Notebook on a designed minibinder for a SecDF head-subdomain protein

The target was the SecDF P1 head subdomain domain-containing protein from Pedobacter; the sequence used may be one domain of it. SecDF proteins assist protein export across bacterial membranes. Every structure and every binding outcome below was computed from predicted complexes, and none was measured.

Target sequence: MKALVNTILILIISFGNALSDVPKNKLQSGWYLITDNKTSTSIKLNKSDKVYMIEKEIFISVKSIAHMEVAMERYGNRNNPILNFTLDSDASSKLGSLSSGFNTNRQMGLIINNKLIQVVTIFGEFSGNKISLAGKFTKEELLKLKTSIEDEKH

Starting binder sequence: SKELEKILKELDKVDKGDMKKVAKAMKKVIKKVEKKGIKISKRDLIKEIWKYLLKKGLMDIDELLQFLGFNAEEYRKALKEAVDELE

This is the structural model for those sequences.
Amino acid sequence: MKALVNTILILIISFGNALSDVPKNKLQSGWYLITDNKTSTSIKLNKSDKVYMIEKEIFISVKSIAHMEVAMERYGNRNNPILNFTLDSDASSKLGSLSSGFNTNRQMGLIINNKLIQVVTIFGEFSGNKISLAGKFTKEELLKLKTSIEDEKH
Amino acid sequence: SKELEKILKELDKVDKGDMKKVAKAMKKVIKKVEKKGIKISKRDLIKEIWKYLLKKGLMDIDELLQFLGFNAEEYRKALKEAVDELE
């Protein structure tokens, strides 16, 4: 009797938590421009206390990623995992336009599954069609992010 | 070289918790190098910036890689060379 009641209670709590934790405004995964506008949507950087404001409209959707690859790059005695994104031509053109004229200090945030994964600062002019996610990530974390993006793209 | 080292001291102001300030400090270094007519390629200048930040412990490799996520390929090459020269 106690075990059956505990099972039902656990199911109710778990189901309620899933419903209450599902954000009504799930963000499309992709890159969002960071803004200083205090009325914009706020989001906390994953694994940090730092909060950023993002523009409402997605800048580059993950659907604009033509190819992804997790690679290991060597820096001295270290091997660093890196997730490389190859962008389609439309996304590459948007980045080129954003970075032209030395528009310095603009920032983008990568959001995957409603989590702000990383904020990058635009430095220099973008050319080509590739960007990277790197830093304090394990290979396993990058593989999970790749899978999450693939799932969202279908 | 000695003029360059003096200009690189602008990087002492870097706050690794604020990547906008990192970008601003680097741009200031690049502008000063151009203004003083120091003969150095862009790639070599970026490499010297990375070496300075790493040697002084102002940033580490993970923080630089995070900073480099945009247009990172040529700047990552400079980072590989900088690390190799320091190790």
């Amino acid at each position: 009797m106690k075990a059956l009641v505990n099972t039902i209670l656990i199911l109710i709590i778990s189901f309620g938590n899933a419903l209450s934790d599902v954000p009504k405004n799930k963000l499309q995964s992709g890159w969002y421009l960071i803004t200083d506008n205090k009325t914009s949507t706020s989001i906390k950087l994953n694994k940090s206390d730092k909060v950023y404001m993002i523009e409402k409209e997605i800048f580059i959707s993950v659907k604009s990623i033509a190819h992804m690859e997790v690679a290991m790059e060597r820096y001295g005695n270290r091997n660093n995992p890196i997730l490389n994104f190859t962008l389609d031509s439309d996304a590459s053109s948007k980045l080129g336009s954003l970075s032209s004229g030395f528009n310095t200090n603009r920032q983008m945030g990568l959001i995957i599954n409603n989590k702000l994964i990383q904020v990058v600062t635009i430095f220099g002019e973008f050319s080509g069609n590739k960007i990277s996610l790197a830093g304090k990530f394990t290979k396993e974390e990058l593989l999970k992010l790749k899978t999450s993006i693939e799932d969202e793209k279908h | 070289s000695k003029e360059l080292e003096k200009i690189l001291k602008e990087l002492d102001k870097v706050d690794k918790g604020d990547m906008k300030k990192v970008a601003k400090a680097m741009k200031k270094v690049i502008k000063k190098v151009e203004k003083k007519g120091i003969k150095i390629s862009k790639r070599d200048l970026i490499k010297e910036i990375w070496k300075y930040l790493l040697k002084k412990g102002l940033m580490d490799i993970d923080e630089l890689l995070q900073f480099l996520g945009f247009n990172a390929e040529e700047y990552r090459k400079a980072l590989k060379e900088a690390v190799d020269e320091l190790e």

The starting design was an 87-residue helical minibinder, and three of its helices met the target. In helix 2, binder Met26, Lys27 and Ile30 lay against target Phe123. In helix 4, Ile61 and Leu65 covered target Tyr75, Phe67 met Thr121 and Phe123, and Phe70 sat among Leu95, Ser99, Ile122 and Phe126. In helix 5, Arg76 and Lys80 paired with target Glu73, while Leu79 and Val83 rested on Tyr75. This design was the first template.

The first step made two changes, Phe67 to Arg and Leu79 to His. In the template, Phe67 lay against target Thr121 and Phe123, and Leu79 against target Tyr75. The consequence for predicted binding was a large worsening, and the template stayed. The model no longer placed the binder reliably, so no new contacts could be read. A likely reason is that a charged side chain and a polar one replaced two hydrophobic ones, though the pair was not separated.

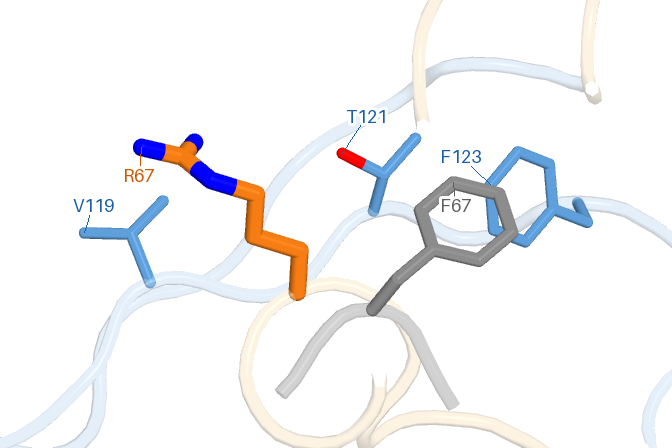
Binder Phe67 to Arg, with the old side chain in gray, the new one in orange and target Val119, Thr121 and Phe123 in blue. Dashes in these pictures mark polar contacts in a single prediction; only those that persist from model to model count as bonds in the text.

The next step paired Phe67 to Tyr with Glu87 to Asp. Phe67 had the contacts just described; Glu87 touched target Gly76 and hydrogen-bonded to the backbone of Asn77. Together the changes seemed to leave predicted affinity intact, and the template was kept. Tyr67 still lay against Thr121 but no longer against Phe123, and Asp87 only grazed Gly76. Tyrosine probably served at position 67 because it is aromatic, like phenylalanine.

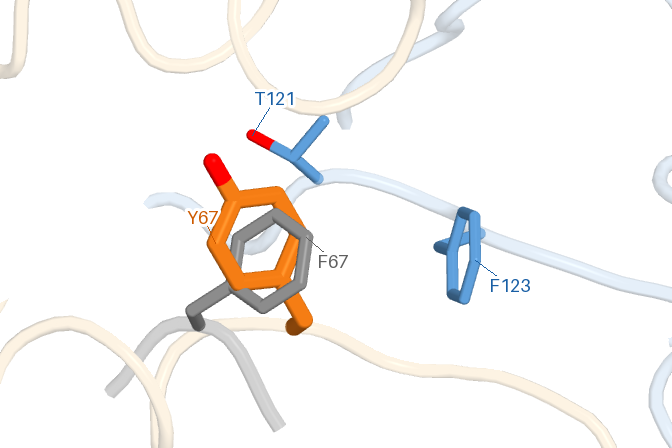
Binder Phe67 to Tyr, with target Thr121 and Phe123.

Consider Ala23 to His with Val83 to Tyr. Ala23 had made only light contact with target Asn105, Thr121 and Phe123, and Val83 rested on target Tyr75. Relative to the template, predicted affinity was lowered by a wide margin, so the template stood. Yet His23 gained a hydrogen bond to Asn105 and fuller contact with all three neighbors, and Tyr83 reached Gly76 as well as Tyr75. Elsewhere, binder Lys80 lost its salt bridge with target Glu73. The added contacts do not explain the drop; the bulk of histidine in place of a small alanine may have been a burden.

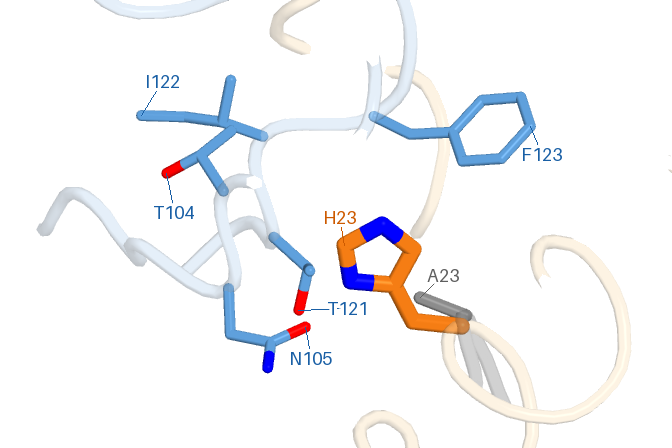
Binder Ala23 to His, with target Thr104, Asn105, Thr121, Ile122 and Phe123.

Val83 to Tyr came again, now with Asp84 to Thr. Val83 touched target Tyr75, and Asp84 only skimmed Gly76. The consequence reported here is that predicted binding held, with no change to the template. Tyr83 again met Tyr75 and Gly76, and Thr84 stayed at the margin. Binder Phe70 lost its contacts with target Leu95, Ile122 and Phe126, without a visible penalty. Tyrosine at 83 was thus tolerated in this pairing, perhaps because its ring can still cover Tyr75, which turns suspicion for the previous step toward His23.

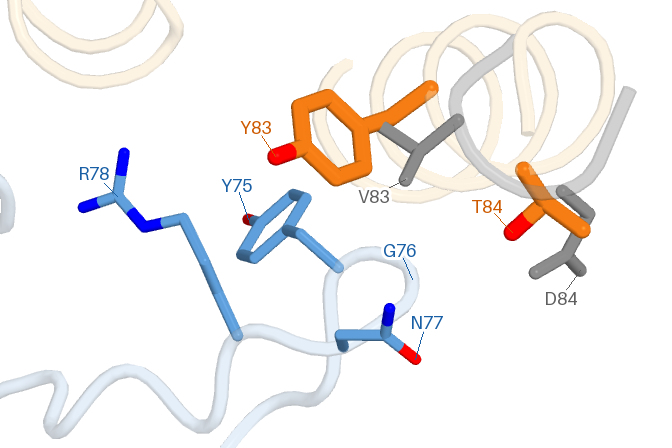
Binder Val83 to Tyr and Asp84 to Thr, with target Tyr75, Gly76, Asn77 and Arg78.

The following step combined Ile61 to Val with Asp62 to Glu. Ile61 lay on target Tyr75 and Arg78; Asp62 formed a salt bridge with Arg78, a hydrogen bond to Asn80, and contacts with Gly135 and Lys136. These changes seemed to leave predicted affinity intact, and the template did not move. Val61 kept both of its neighbors. Glu62 kept Gly135 and Lys136 but lost its polar links to Arg78 and Asn80. Binder Glu87 now paired with Arg78, which may have made up for the lost charge pairing.

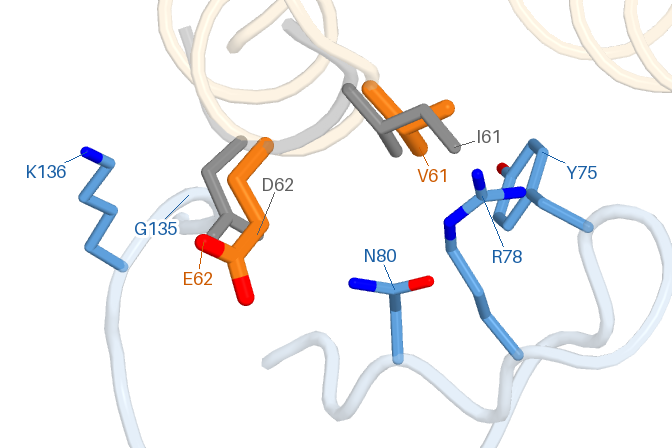
Binder Asp62 to Glu and Ile61 to Val, with target Tyr75, Arg78, Asn80, Gly135 and Lys136.

Consider Tyr52 to Arg, in helix 3. Tyr52 had no lasting contact with the target. Relative to the template, predicted affinity was neither raised nor lowered, and the template remained. Arg52 made no lasting contact either. Elsewhere, binder Gln66 gained a hydrogen bond to the backbone of target Val119, while the backbone of Gly17 lost its bond to Lys50. A position facing away from the target would be expected to matter little to the interface.

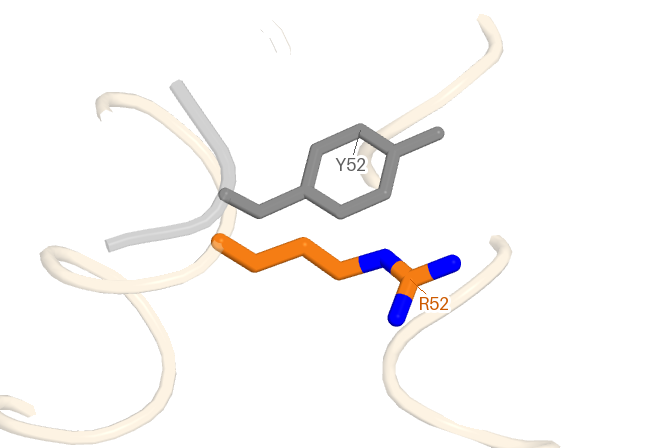
Binder Tyr52 to Arg, with no target residue close enough to be drawn.

Four changes came next: Asp18 to Tyr, Met19 to Ser, Lys20 to Tyr and Lys27 to Ile. Asp18 grazed target Lys50, Met19 grazed Gln107 and Thr121, Lys20 lay on Asn105 and Gln107, and Lys27 lay on Phe123. The consequence was a large predicted loss of binding, and the template was retained. Ser19 gained a hydrogen bond to Thr121, but Tyr18, Tyr20 and Ile27 held no lasting target contact, and binder Lys80 lost its salt bridge with target Glu73. Removing two lysines took away polar, charged side chains from this edge, which may have contributed; the four cannot be told apart.

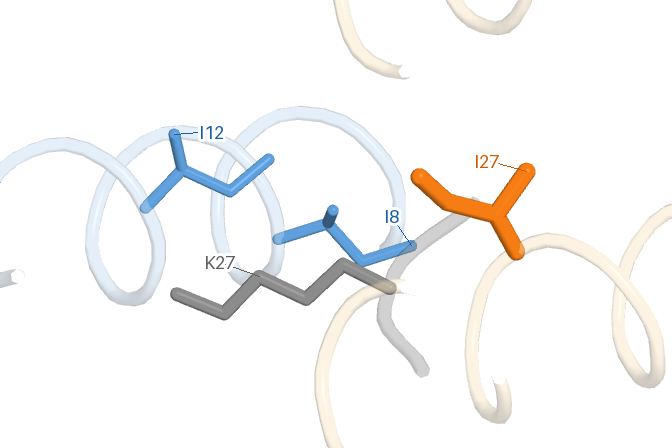
Binder Lys27 to Ile, with the old binder laid onto the new pose and target Ile8 and Ile12 drawn.

Another set of four followed: Met19 to Ser, Phe70 to Val, Tyr75 to Lys and Leu79 to Glu. Met19 was a light contact, Phe70 sat among target Leu95, Ser99, Ile122 and Phe126, binder Tyr75 lay on Phe123, and Leu79 lay on target Tyr75. The set seemed to diminish predicted affinity, and the template was unchanged. Ser19 bonded to Thr121 and Glu79 still lay on target Tyr75, but Val70 only brushed Phe126 and Lys75 had no lasting contact. The loss of two aromatic rings is a plausible cause, although no single change was isolated.

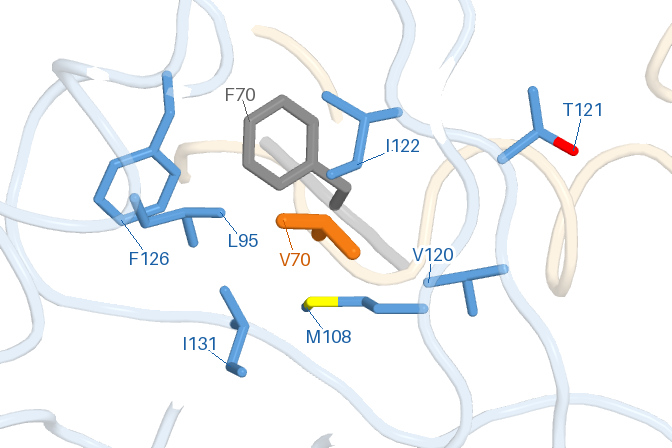
Binder Phe70 to Val, with target Leu95, Met108, Val120, Thr121, Ile122, Phe126 and Ile131.

Consider Lys27 to Glu, Leu65 to Lys, Leu79 to Met and Glu87 to Gln. Lys27 lay on target Phe123, Leu65 on Tyr75, Asn80 and Ala134, and Leu79 on Tyr75; Glu87 touched Gly76 and bonded to the backbone of Asn77. Relative to the template, predicted affinity was neither raised nor lowered, so the template stayed. Glu27 lightly met Thr104 and Phe123, Lys65 and Met79 both kept Tyr75, and Gln87 brushed Gly76 and Asn77. Methionine, hydrophobic like leucine, probably suited position 79.

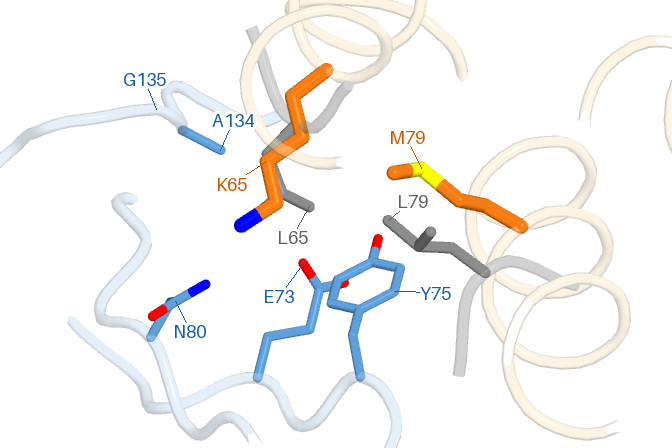
Binder Leu65 to Lys and Leu79 to Met, with target Glu73, Tyr75, Asn80, Ala134 and Gly135.

Met19 to Thr was then tried alone. Met19 had only light contact with target Gln107 and Thr121. The consequence was that predicted binding held, and the template was not replaced. Thr19 made a hydrogen bond to Thr121, while the Gly17 backbone lost its bond to Lys50. The polar gain and the polar loss may have offset each other.

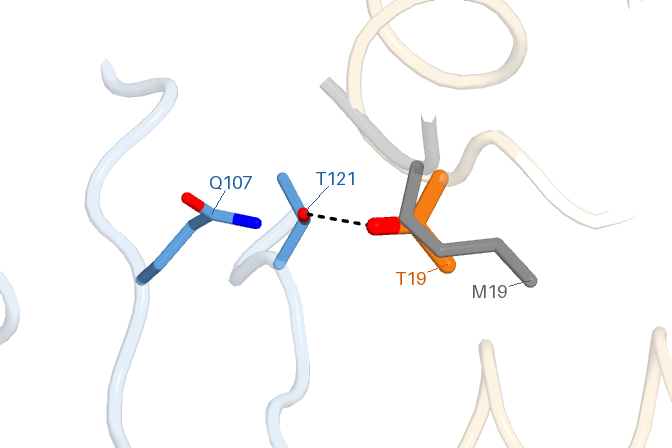
Binder Met19 to Thr, with target Gln107 and Thr121.

The next step was Leu68 to Ala, in helix 4. Leu68 had no lasting target contact, although it sat between contacting neighbors. The change seemed to enhance predicted affinity, and the Ala68 design became the new template. Ala68 made no lasting contact either, so the contacts do not account for the gain. The smaller side chain may simply have sat more easily there.

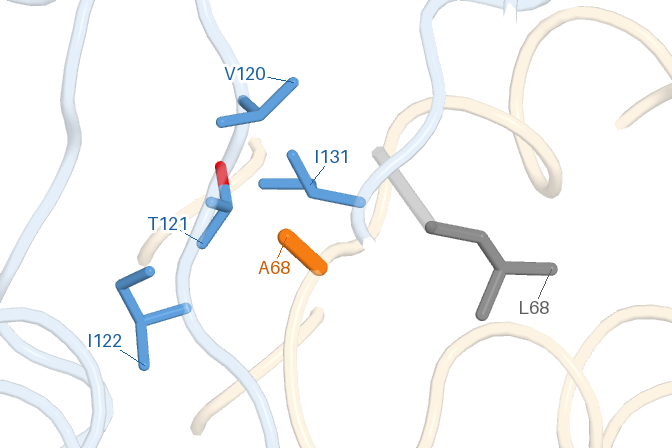
Binder Leu68 to Ala, with the old binder laid onto the new pose and target Val120, Thr121, Ile122 and Ile131 drawn.

Consider Arg76 to Leu on this new template. Arg76 formed a salt bridge with target Glu73 and a hydrogen bond to Ser132. Relative to the template, predicted affinity was neither raised nor lowered, and the template held its place. Leu76 made only light contact with target Tyr75, Ile82 and Ser132, and binder Lys20 lost a salt bridge with Asp36. Hydrophobic contact near Ile82 may have partly stood in for the lost charge pairing.

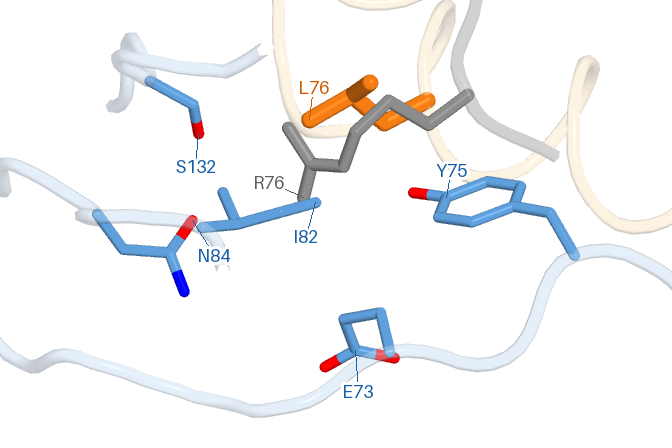
Binder Arg76 to Leu, with target Glu73, Tyr75, Ile82, Asn84 and Ser132.

Ala68 to Ser and Leu79 to Asn were made together. Ala68 had no lasting contact, and Leu79 lay on target Tyr75. The consequence was worse predicted binding, and the template stayed. The backbone at Ser68 gained a hydrogen bond with the backbone of Thr121, but Asn79 only skimmed target Tyr75. Binder Ile61 also lost target Tyr75, and binder Tyr75 lost Phe123. Polar asparagine may be a poor partner for an aromatic ring, though the share owed to Ser68 is unknown.

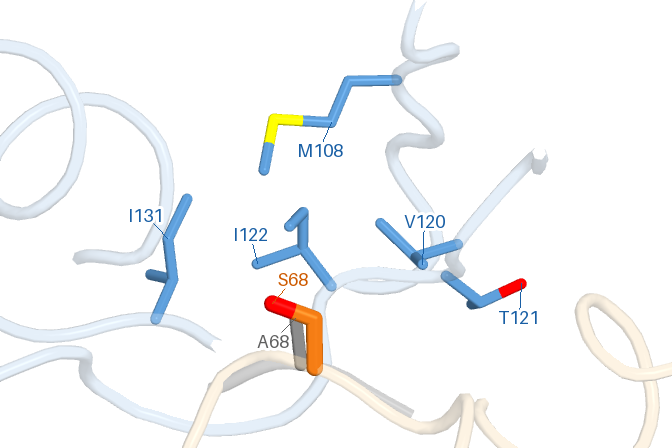
Binder Ala68 to Ser, with target Met108, Val120, Thr121, Ile122 and Ile131.

A single change followed, Lys27 to Asn. In this template Lys27 lay against target Phe102 and hydrogen-bonded to its backbone. The change seemed to leave predicted affinity intact, and the template was kept. Asn27 lay against Phe123 instead. Both side chains are polar, which may be enough at this position.

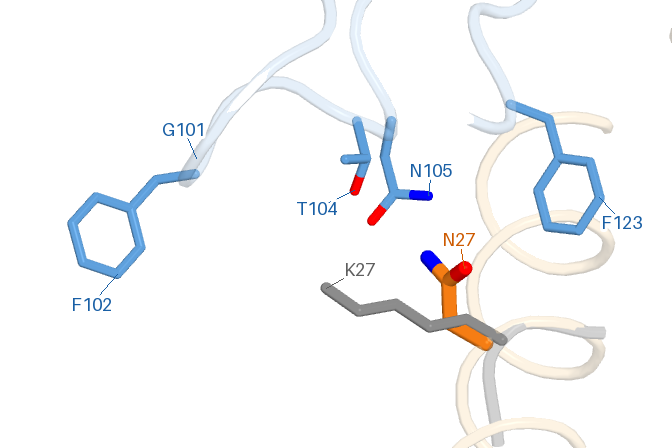
Binder Lys27 to Asn, with target Gly101, Phe102, Thr104, Asn105 and Phe123.

Consider Gln66 to Asn with Arg76 to Phe. Gln66 lay on target Gln118, and Arg76 had its salt bridge with Glu73 and hydrogen bond to Ser132. Relative to the template, predicted affinity was neither raised nor lowered, so nothing was carried forward. Asn66 kept Gln118 and added a hydrogen bond to it; Phe76 lay on Ile82 and Ser132. As with Leu76, hydrophobic contact may have offset the missing salt bridge.

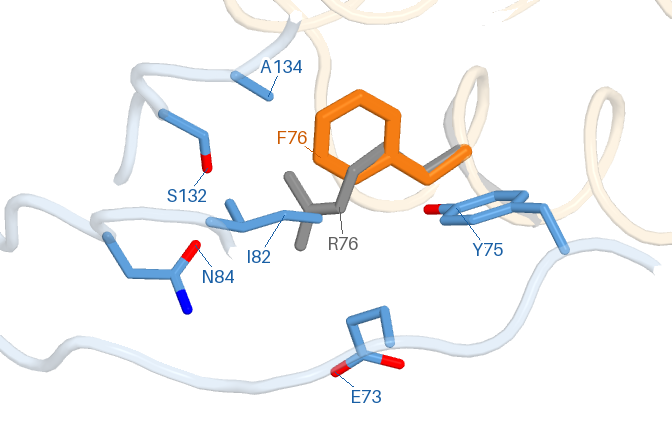
Binder Arg76 to Phe, with target Glu73, Tyr75, Ile82, Asn84, Ser132 and Ala134.

Four changes were then made around the turn into helix 5: Ala72 to Asn, Glu74 to Ile, Arg76 to Leu and Ala78 to Ile. Ala72, Glu74 and Ala78 had no lasting target contact, while Arg76 had the polar contacts already described. The consequence was improved predicted binding, and this design became the new template. Asn72 lay on target Lys130 and Ile131 and hydrogen-bonded to Ser132. Leu76 lay on Ile82, Ile74 grazed Ser127, and Ile78 touched nothing lasting. Neighboring binder Asn71 gained hydrogen bonds to Ser127 and the backbone of Glu125. Arg76 to Leu alone had been neutral on the earlier template; the polar contacts of Asn72 may have helped, but the set was not separated.

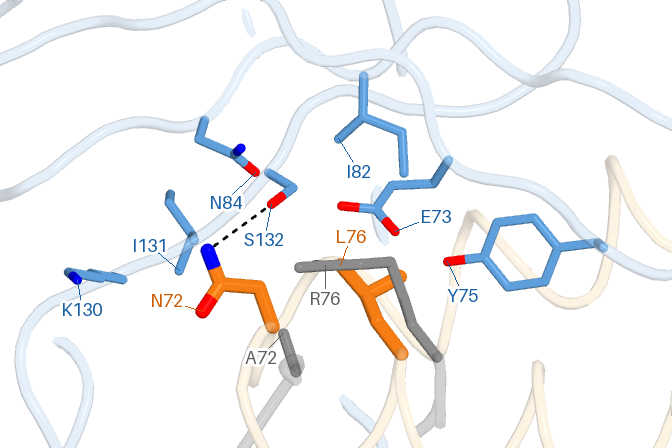
Binder Arg76 to Leu and Ala72 to Asn, with target Glu73, Tyr75, Ile82, Asn84, Lys130, Ile131 and Ser132.

The last step joined Ile61 to Phe with Phe70 to Tyr. Ile61 lay on target Tyr75 and Arg78, and Phe70 on Ser99, Met108, Ile122 and Phe126. The pair seemed to enhance predicted affinity, and it was carried forward. Phe61 kept its neighbors and added Asn80. Tyr70 met Leu95, Val120, Ile122, Phe123 and Phe126, and hydrogen-bonded to Ser99 and to the backbones of Gly124 and Phe126. Binder Asp62 lost its salt bridge with Arg78, but Glu87 gained one. Tyrosine's ring and hydroxyl together suit a site that is both greasy and polar, although Phe61 may share the credit.

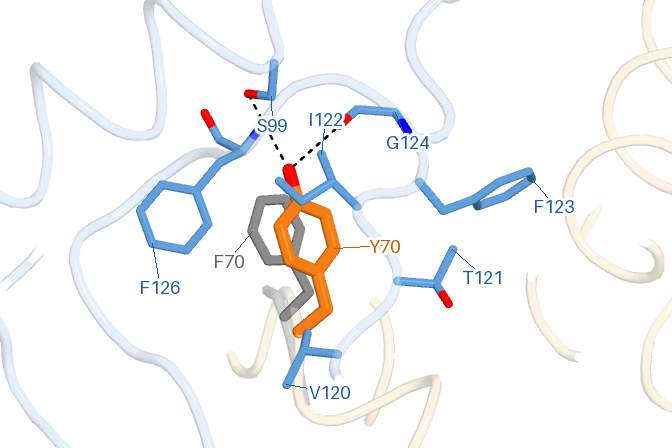
Binder Phe70 to Tyr, with target Ser99, Val120, Thr121, Ile122, Phe123, Gly124 and Phe126.

That design was the best of the run, with a large predicted improvement over the start. It carried Phe61, Ala68, Tyr70, Asn72, Ile74, Leu76 and Ile78.

Final binder sequence: SKELEKILKELDKVDKGDMKKVAKAMKKVIKKVEKKGIKISKRDLIKEIWKYLLKKGLMDFDELLQFAGYNNEIYLKILKEAVDELE

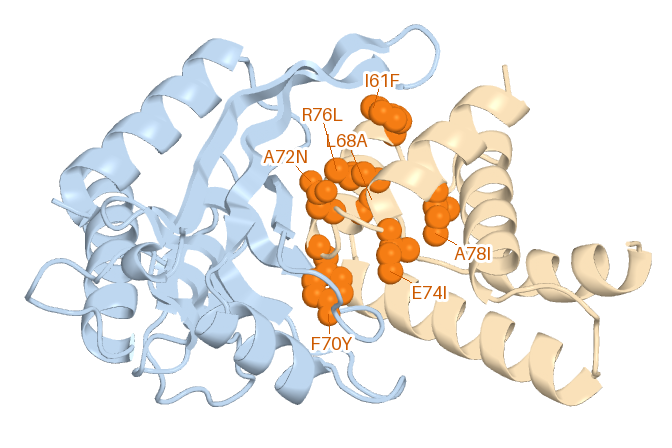
The whole final complex, with the target in pale blue, the binder in pale orange and the side chains that differ from the start as orange spheres.

Taken together, the predictions favored a binder whose helix 4 presents aromatic and hydrophobic side chains to this target. Position 67 wants an aromatic ring against Thr121 and Phe123; arginine there coincided with a collapse. Position 70 appears to want a large aromatic, with tyrosine adding hydrogen bonds around Ser99 and Phe126, while valine appeared only in a weaker set. Position 61 accepts valine, isoleucine or phenylalanine over target Tyr75 and Arg78. Position 79 is best kept hydrophobic, as leucine or methionine, since histidine, glutamate and asparagine all appeared in losing combinations. Alanine at 68 helped by itself, for reasons the contacts do not show. Asparagine at 72 is a promising polar partner for the strand at Lys130 to Ser132, though it was never tested alone. Position 76 is permissive: arginine, leucine and phenylalanine gave similar predictions. Position 27 tolerated asparagine, and glutamate within a set. The predictions advise caution with histidine at 23 and with replacing several helix 2 residues at once, and they suggest that extra contacts alone do not guarantee a better binder.